# Fitting a nanobody to Peptidase A2A

This site on Peptidase A2A, from an Anaerolineae bacterium, posed a mixed chemical problem: greasy side chains lay close to arginines and glutamates. Burying nonpolar surface generally helps a complex form, while stripping water from a charge is costly.

Nothing here was measured in a lab: the structures and all effects on binding were predicted computationally.

Target sequence: MTERYPLVGLSLGMVLTEGRFFGPITVRDSVLLLDTGSSLTTIQTQLAIELGLDPHSATEYRAIRTFDGLVRLPVVRVPRVRVLGQQIENLAVACADFSPRLGLDGVLGLNFLQHFDLRINFREKFIELQ

Starting nanobody: DVQLVESGGGSVQAGGSLRLSCAASGRTSSIDNNAWFRQAPGKEREFVVAIIRKEEFISYADSVKGRFTISVDNAKDTVYLQMNSLKPEDTAVYYCAAIEDNRPRRKVKIYWGLGTQVTVSS

Predicted complex (target, then binder):
Amino acid sequence: MTERYPLVGLSLGMVLTEGRFFGPITVRDSVLLLDTGSSLTTIQTQLAIELGLDPHSATEYRAIRTFDGLVRLPVVRVPRVRVLGQQIENLAVACADFSPRLGLDGVLGLNFLQHFDLRINFREKFIELQ
Amino acid sequence: DVQLVESGGGSVQAGGSLRLSCAASGRTSSIDNNAWFRQAPGKEREFVVAIIRKEEFISYADSVKGRFTISVDNAKDTVYLQMNSLKPEDTAVYYCAAIEDNRPRRKVKIYWGLGTQVTVSS
């Protein structure tokens, strides 16, 4: 049975969702922009540090396409990420410093979403992954 | 405050096993998560394994996965690290850690033990 989640953030022009990130030493709940236009899930560098990951010593980097061109970001492997009732283990997650004005902890990208059937119903205002 | 004392370190030949213990005392009810870290000579301290108790979630460093197992005995306030199939690369001082995690305030406090030496010879 697939759980339906309310659509959040439409008044801001965004589809927002809560993600749970399981790090080596702790767990954090976070606010993510759902973005099918992003290839890689990206989070605040500080969030990765709080989880017990070390983006400053990362050996893996990815070029991420943005409106301003390609940006080379450190990548960490998050032990588990749970979003909308689904989870992925050992998820590659880029780390970036988002403006604090945005109030976002990160962006949920295709490396998470592509594994599921994503349904967004704007009329009935729900989202689900199955 | 929480005090942590490790024990069970020693010398063993490659392929052998050791079991480390970490006894906690003090305000042990405030501990949310437990972890083991290690530090080899000339290297920075590195993550080995942790358990997030409420989530019943365990994460292992890739270098130890399948060989090491963490467990918790709540009645004894003791955390264990079972280390099997030991390699010379596992030689390090092993530190246990207890984590208080205030999730609403996103604030973590880590208590560290004094460490116990593990030496694995060829």
């Amino acid at each position: 049975m697939t759980e339906r989640y309310p659509l959040v953030g439409l008044s801001l022009g965004m589809v927002l969702t809560e993600g749970r990130f399981f790090g080596p030493i702790t767990v954090r709940d976070s606010v993510l922009l759902l973005d099918t236009g992003s290839s890689l899930t990206t989070i605040q560098t500080q969030l990765a540090i709080e989880l017990g990951l070390d983006p400053h010593s990362a050996t893996e980097y990815r070029a991420i396409r943005t409106f301003d061109g390609l940006v080379r970001l450190p990548v960490v492997r998050v032990p588990r990420v749970r979003v909308l009732g689904q989870q992925i283990e050992n998820l590659a997650v880029a780390c970036a410093d988002f403006s604090p004005r945005l109030g976002l902890d990160g962006v949920l990208g295709l490396n998470f979403l592509q594994h599921f059937d994503l349904r967004i119903n704007f009329r009935e205002k729900f989202i689900e992954l199955q | 405050d929480v005090q942590l004392v490790e024990s069970g370190g020693g010398s063993v030949q490659a392929g052998g096993s050791l079991r480390l213990s970490c006894a906690a005392s003090g305000r042990t009810s405030s501990i949310d998560n437990n972890a083991w870290f290690r530090q080899a000579p000339g290297k920075e301290r590195e993550f080995v394994v942790a358990i997030i108790r409420k989530e019943e979630f365990i994460s292992y460093a890739d270098s130890v996965k399948g060989r090491f197992t963490i467990s918790v005995d709540n009645a004894k306030d003791t955390v264990y690290l079972q280390m099997n199939s030991l390699k010379p690369e596992d030689t390090a001082v092993y530190y246990c850690a207890a984590i208080e995690d205030n999730r609403p305030r996103r604030k973590v406090k880590i208590y560290w033990g004094l460490g116990t030496q593990v030496t694995v010879s060829s």

Numbering runs sequentially along each chain, without an antibody scheme. Each round mutated the template, meaning the best design so far.

## Round 1: E55Q and S59D

In the binder's CDR2 loop, E55 formed a salt bridge with target R20 and touched F22, while binder S59 rested against target P79. Together, E55Q and S59D were predicted to strongly disfavor binding. No reliable complex emerged, so neither mutation could be singled out.

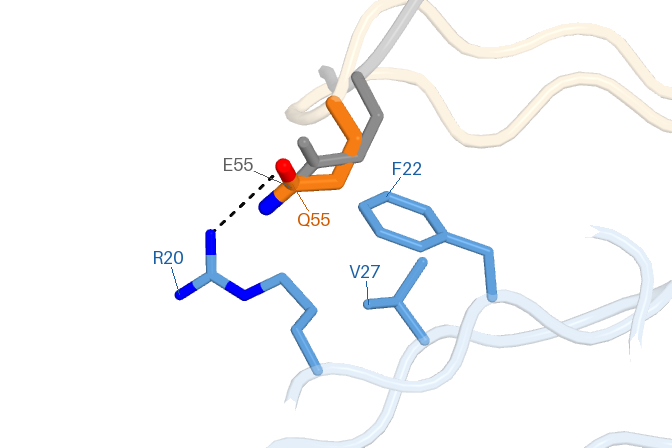
E55Q near target R20, F22 and V27, with the old side chain gray, the new one orange and target residues blue. Dashes in these pictures mark polar contacts in a single prediction; a bond that most other predictions lack is treated as absent in the text.

## Round 2: F57D and I99M

Binder F57 lay against target F22, P79 and R80, and I99, in CDR3, met target I25. With F57D and I99M, predicted engagement faded sharply. The variant could not be placed with confidence, leaving the cause open.

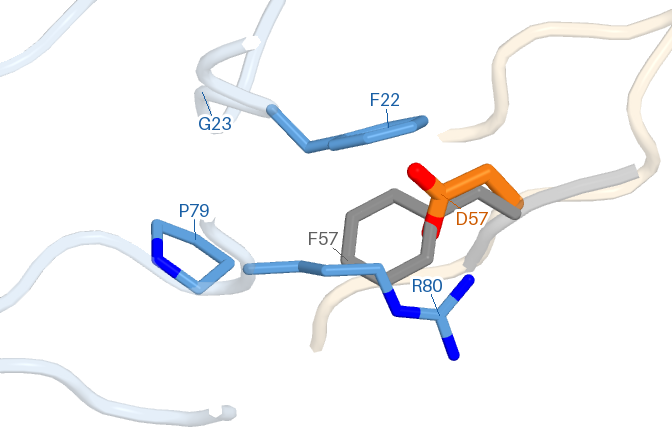
F57D, overlaid on the template's pose, near target F22, G23, P79 and R80.

## Round 3: I99V and P104R

I99V shortened the binder side chain touching target I25, while P104R replaced a CDR3 proline with no lasting target contact. This variant was a stronger predicted binder and became the template.

V99 still met I25, and R104 found no steady partner. Binder D101 gained a hydrogen bond to target V27's backbone, though framework F37 lost target I25. CDR3 may have settled differently through either mutation.

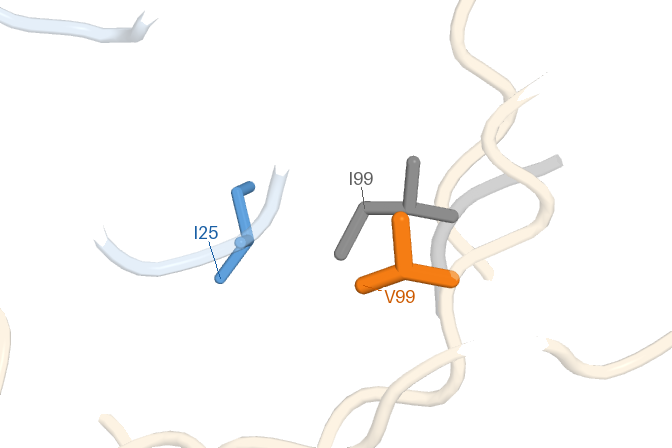
I99V beside target I25.

## Round 4: I52F and F57D

In CDR2, I52 touched target P24, I25 and V27, while F57 still covered target F22, P79 and R80. Combining I52F with F57D favored binding in the model, and both were carried forward.

The nanobody shifted. Its F52 met target F22, T26 and V27, and its D57 kept F22 while forming salt bridges with target R80 and R82. Binder E55 lost its bridge to target R20. Charge pairing and aromatic packing plausibly outweighed that loss, though round 2 suggested that the effect of D57 depended on its companions.

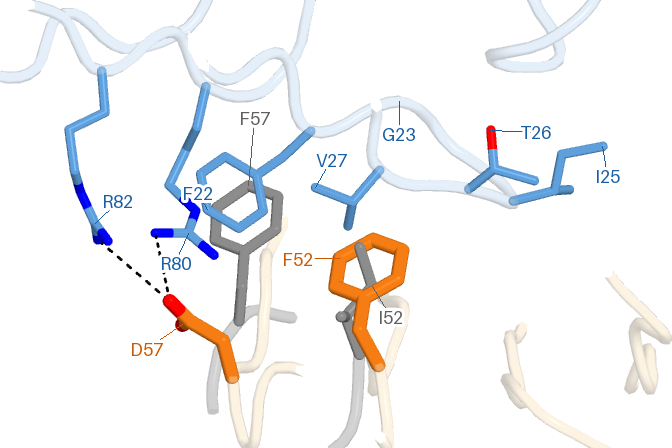
I52F and F57D among target F22, G23, I25, T26, V27, R80 and R82.

## Round 5: S59N

Binder S59 now hydrogen-bonded to target R80. With S59N, modelled engagement dropped steeply. Asparagine kept that bond, but framework F37 and F47 lost target P24 and P79, respectively. The larger polar group perhaps disturbed nearby packing.

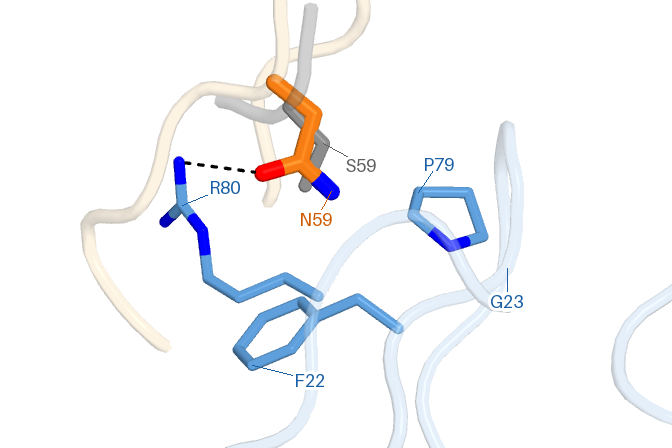
S59N near target F22, G23, P79 and R80.

## Round 6: D101E

In CDR3, D101 touched target T26 and formed a salt bridge with R28. The D101E variant was predicted to bind far more weakly than the template. The bridge survived, but the T26 contact went, as did framework contacts with target P24 and P79. Keeping the charge apparently could not offset the extra length.

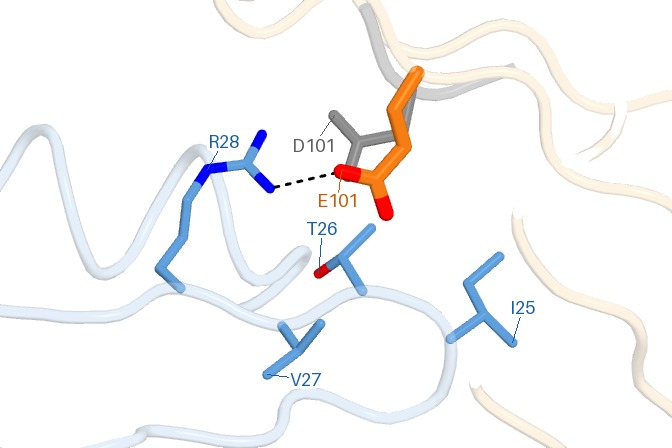
D101E alongside target I25, T26, V27 and R28.

## Round 7: S59V

S59V exchanged the binder serine that hydrogen-bonded to target R80 for a small, branched hydrocarbon. It was computed to favor binding and joined the template.

V59 nestled against target F22, P79 and R80. An arginine has a nonpolar stem, so together with the ring and the proline it probably offered a surface better suited to valine than to serine or asparagine.

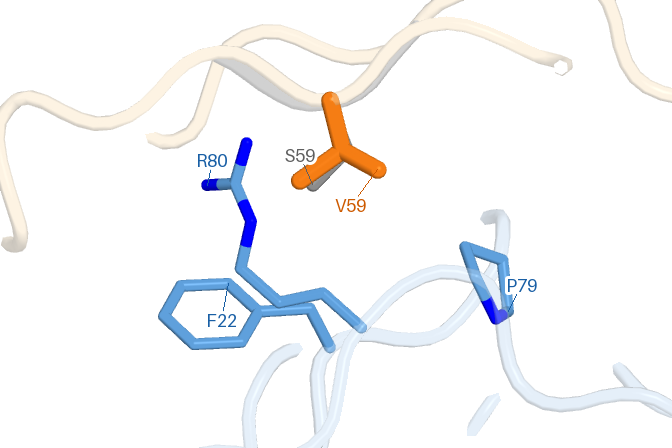
S59V beside target F22, P79 and R80.

## Round 8: E55V and V99W

Binder E55 now touched target V27, and binder V99 met target I25. Under E55V and V99W, expected engagement fell drastically, with no dependable binding geometry. Tryptophan may have crowded I25, but its effect could not be separated from that of E55V.

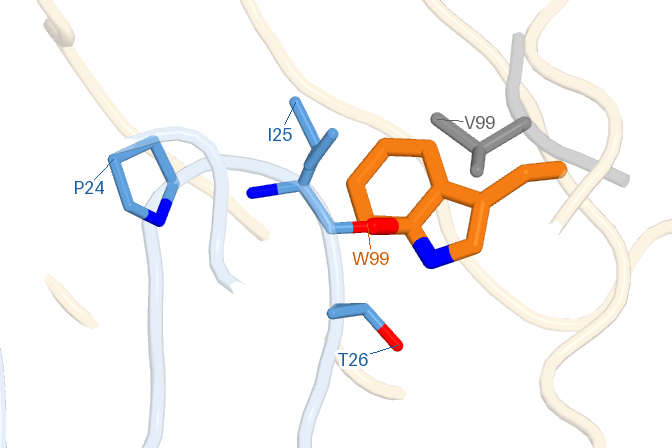
V99W near target P24, I25 and T26.

## Round 9: D57W and I110K

Binder D57 touched target F22 and paired with R80 and R82, while I110, in CDR3, met target I25. The variant with D57W and I110K was a much weaker predicted binder.

W57 spread across target F22, P79, R80 and E89, and K110 still reached I25. Losing the salt bridges, putting a charge beside isoleucine, or both could explain the decline.

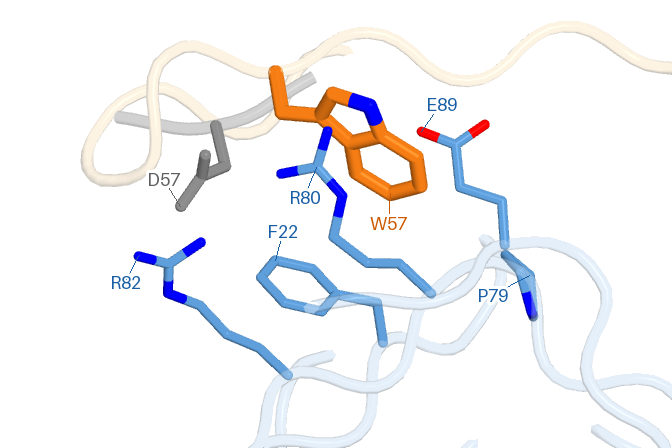
D57W among target F22, P79, R80, R82 and E89.

## Round 10: D101N

D101N neutralized the binder aspartate contacting target T26 and R28 while roughly preserving its shape. It heavily disfavored predicted binding. N101 hydrogen-bonded to R28 but lost T26, suggesting that a neutral amide was a poor substitute for the carboxylate.

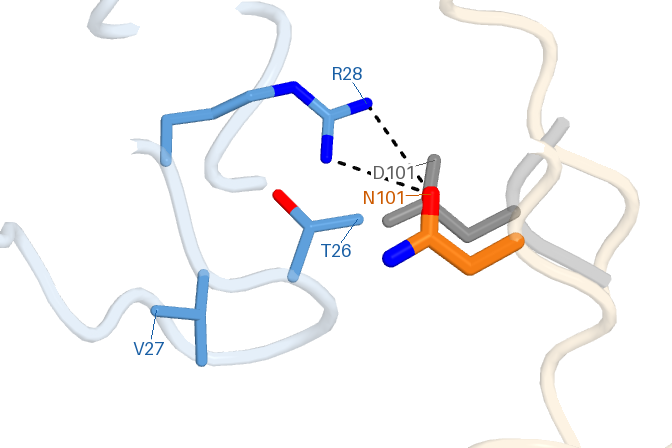
D101N beside target T26, V27 and R28.

## Round 11: V59W

Binder V59 sat against target F22, P79 and R80. With V59W, computed engagement weakened greatly. W59 retained only R80, and the backbone of binder I58 lost its hydrogen bond to that arginine. Framework contacts with target P24 and P79 also disappeared, as though the large ring had wedged the surfaces apart.

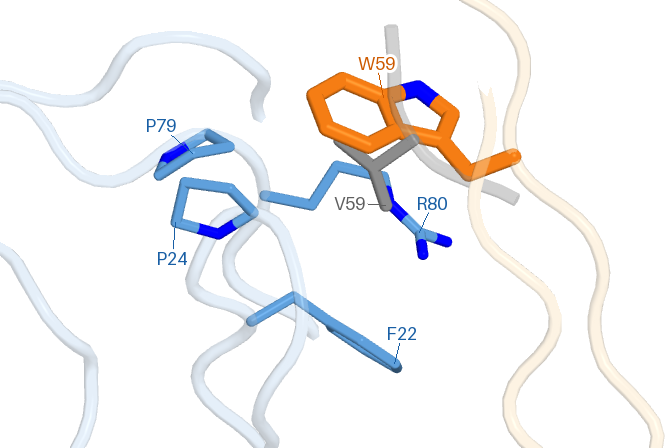
V59W near target F22, P24, P79 and R80.

## Round 12: D101G

D101G removed the binder side chain that touched target T26 and paired with R28. The variant was modelled as far weaker than the template. Glycine made no lasting contact, and a new backbone hydrogen bond from binder R105 to target R28 seemingly could not compensate.

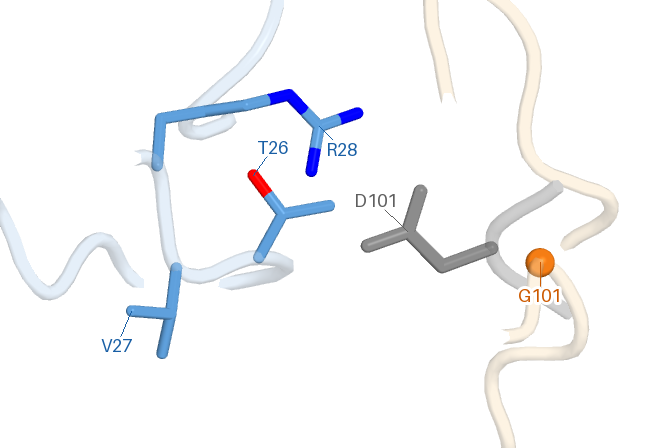
D101G beside target T26, V27 and R28.

## Round 13: N33W and I110L

In CDR1, N33 hydrogen-bonded to the backbone of target I25, a residue that binder I110 also touched. N33W with I110L was predicted to disfavor binding severely, and the complex became uncertain. Losing that backbone bond was a plausible cause, although the reshaped side chain at 110 might have contributed.

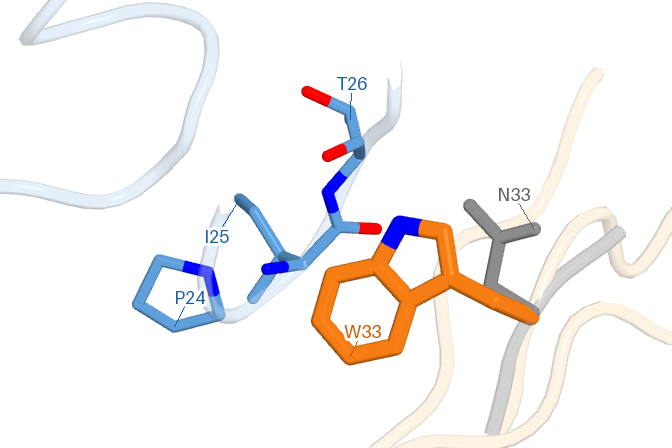
N33W, overlaid on the template's pose, near target P24, I25 and T26.

## Round 14: D57Y and R103Y

Binder D57 touched target F22 and bridged R80 and R82, while R103, in CDR3, sat near the similarly charged target R28. With D57Y and R103Y, predicted engagement plunged. No trustworthy arrangement was found, but removing the salt bridges may have cost more than any relief from repulsion.

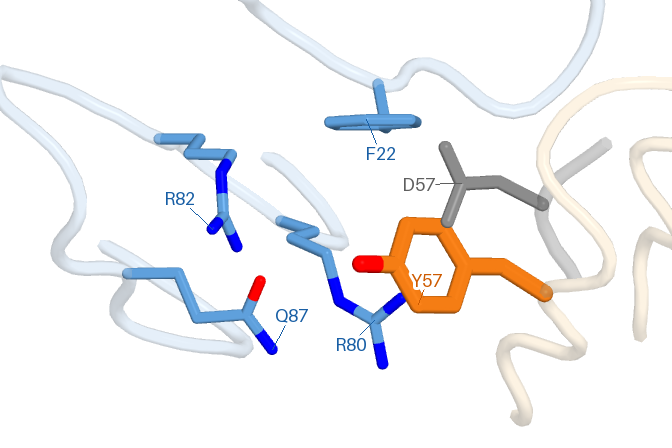
D57Y near target F22, R80, R82 and Q87.

## Round 15: F52S and E55F

Binder F52 covered target F22, T26 and V27, and binder E55 also touched V27. The variant with F52S and E55F was expected to bind much more weakly. Its placement was unresolved; possibly a ring at 55 could not replace the one removed from 52.

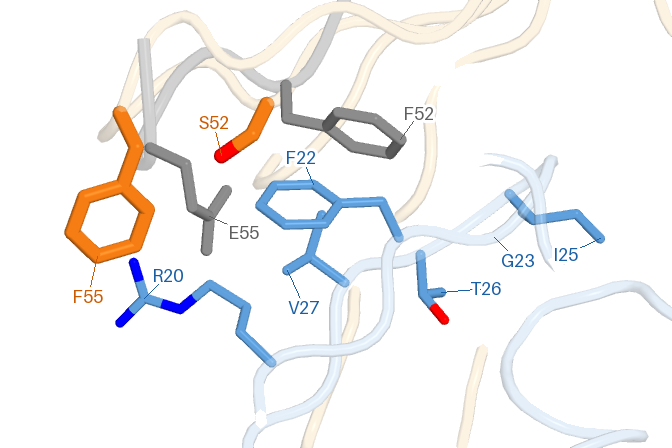
F52S and E55F among target R20, F22, G23, I25, T26 and V27.

## The final design

The best design came from round 7 and carried I52F, F57D, S59V, I99V and P104R. Its predicted binding was far better than that of the starting nanobody, with a confidently modelled interface.

Final sequence: DVQLVESGGGSVQAGGSLRLSCAASGRTSSIDNNAWFRQAPGKEREFVVAIFRKEEDIVYADSVKGRFTISVDNAKDTVYLQMNSLKPEDTAVYYCAAVEDNRRRRKVKIYWGLGTQVTVSS

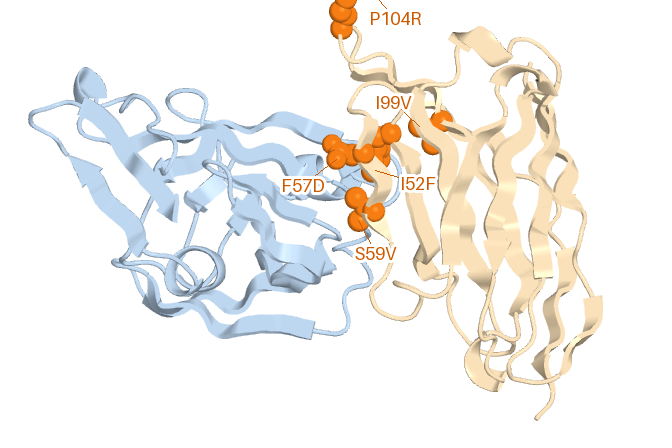
The final complex, with the target pale blue, the binder pale orange and side chains that differ from the start as orange spheres.

## What this target wants

The predictions favor aspartates facing the target's arginines: binder D57 against R80 and R82, and binder D101 against R28. The evidence is cleanest at 101, where both charge and length appear to matter.

They also favor nonpolar side chains of suitable size: phenylalanine at binder 52 over target F22, T26 and V27, compact valine at 59 against target F22, P79 and R80, and binder V99 and I110 around target I25. Of these, only position 59 was tested alone. In the model, framework F37 and F47 cover target P24, while binder N33 holds the backbone of target I25.

The predictions argue against polar or bulky residues at 59 and against removing either aspartate. Extra bulk deserves caution elsewhere too: every variant introducing tryptophan, alone or with another mutation, was predicted to bind far worse.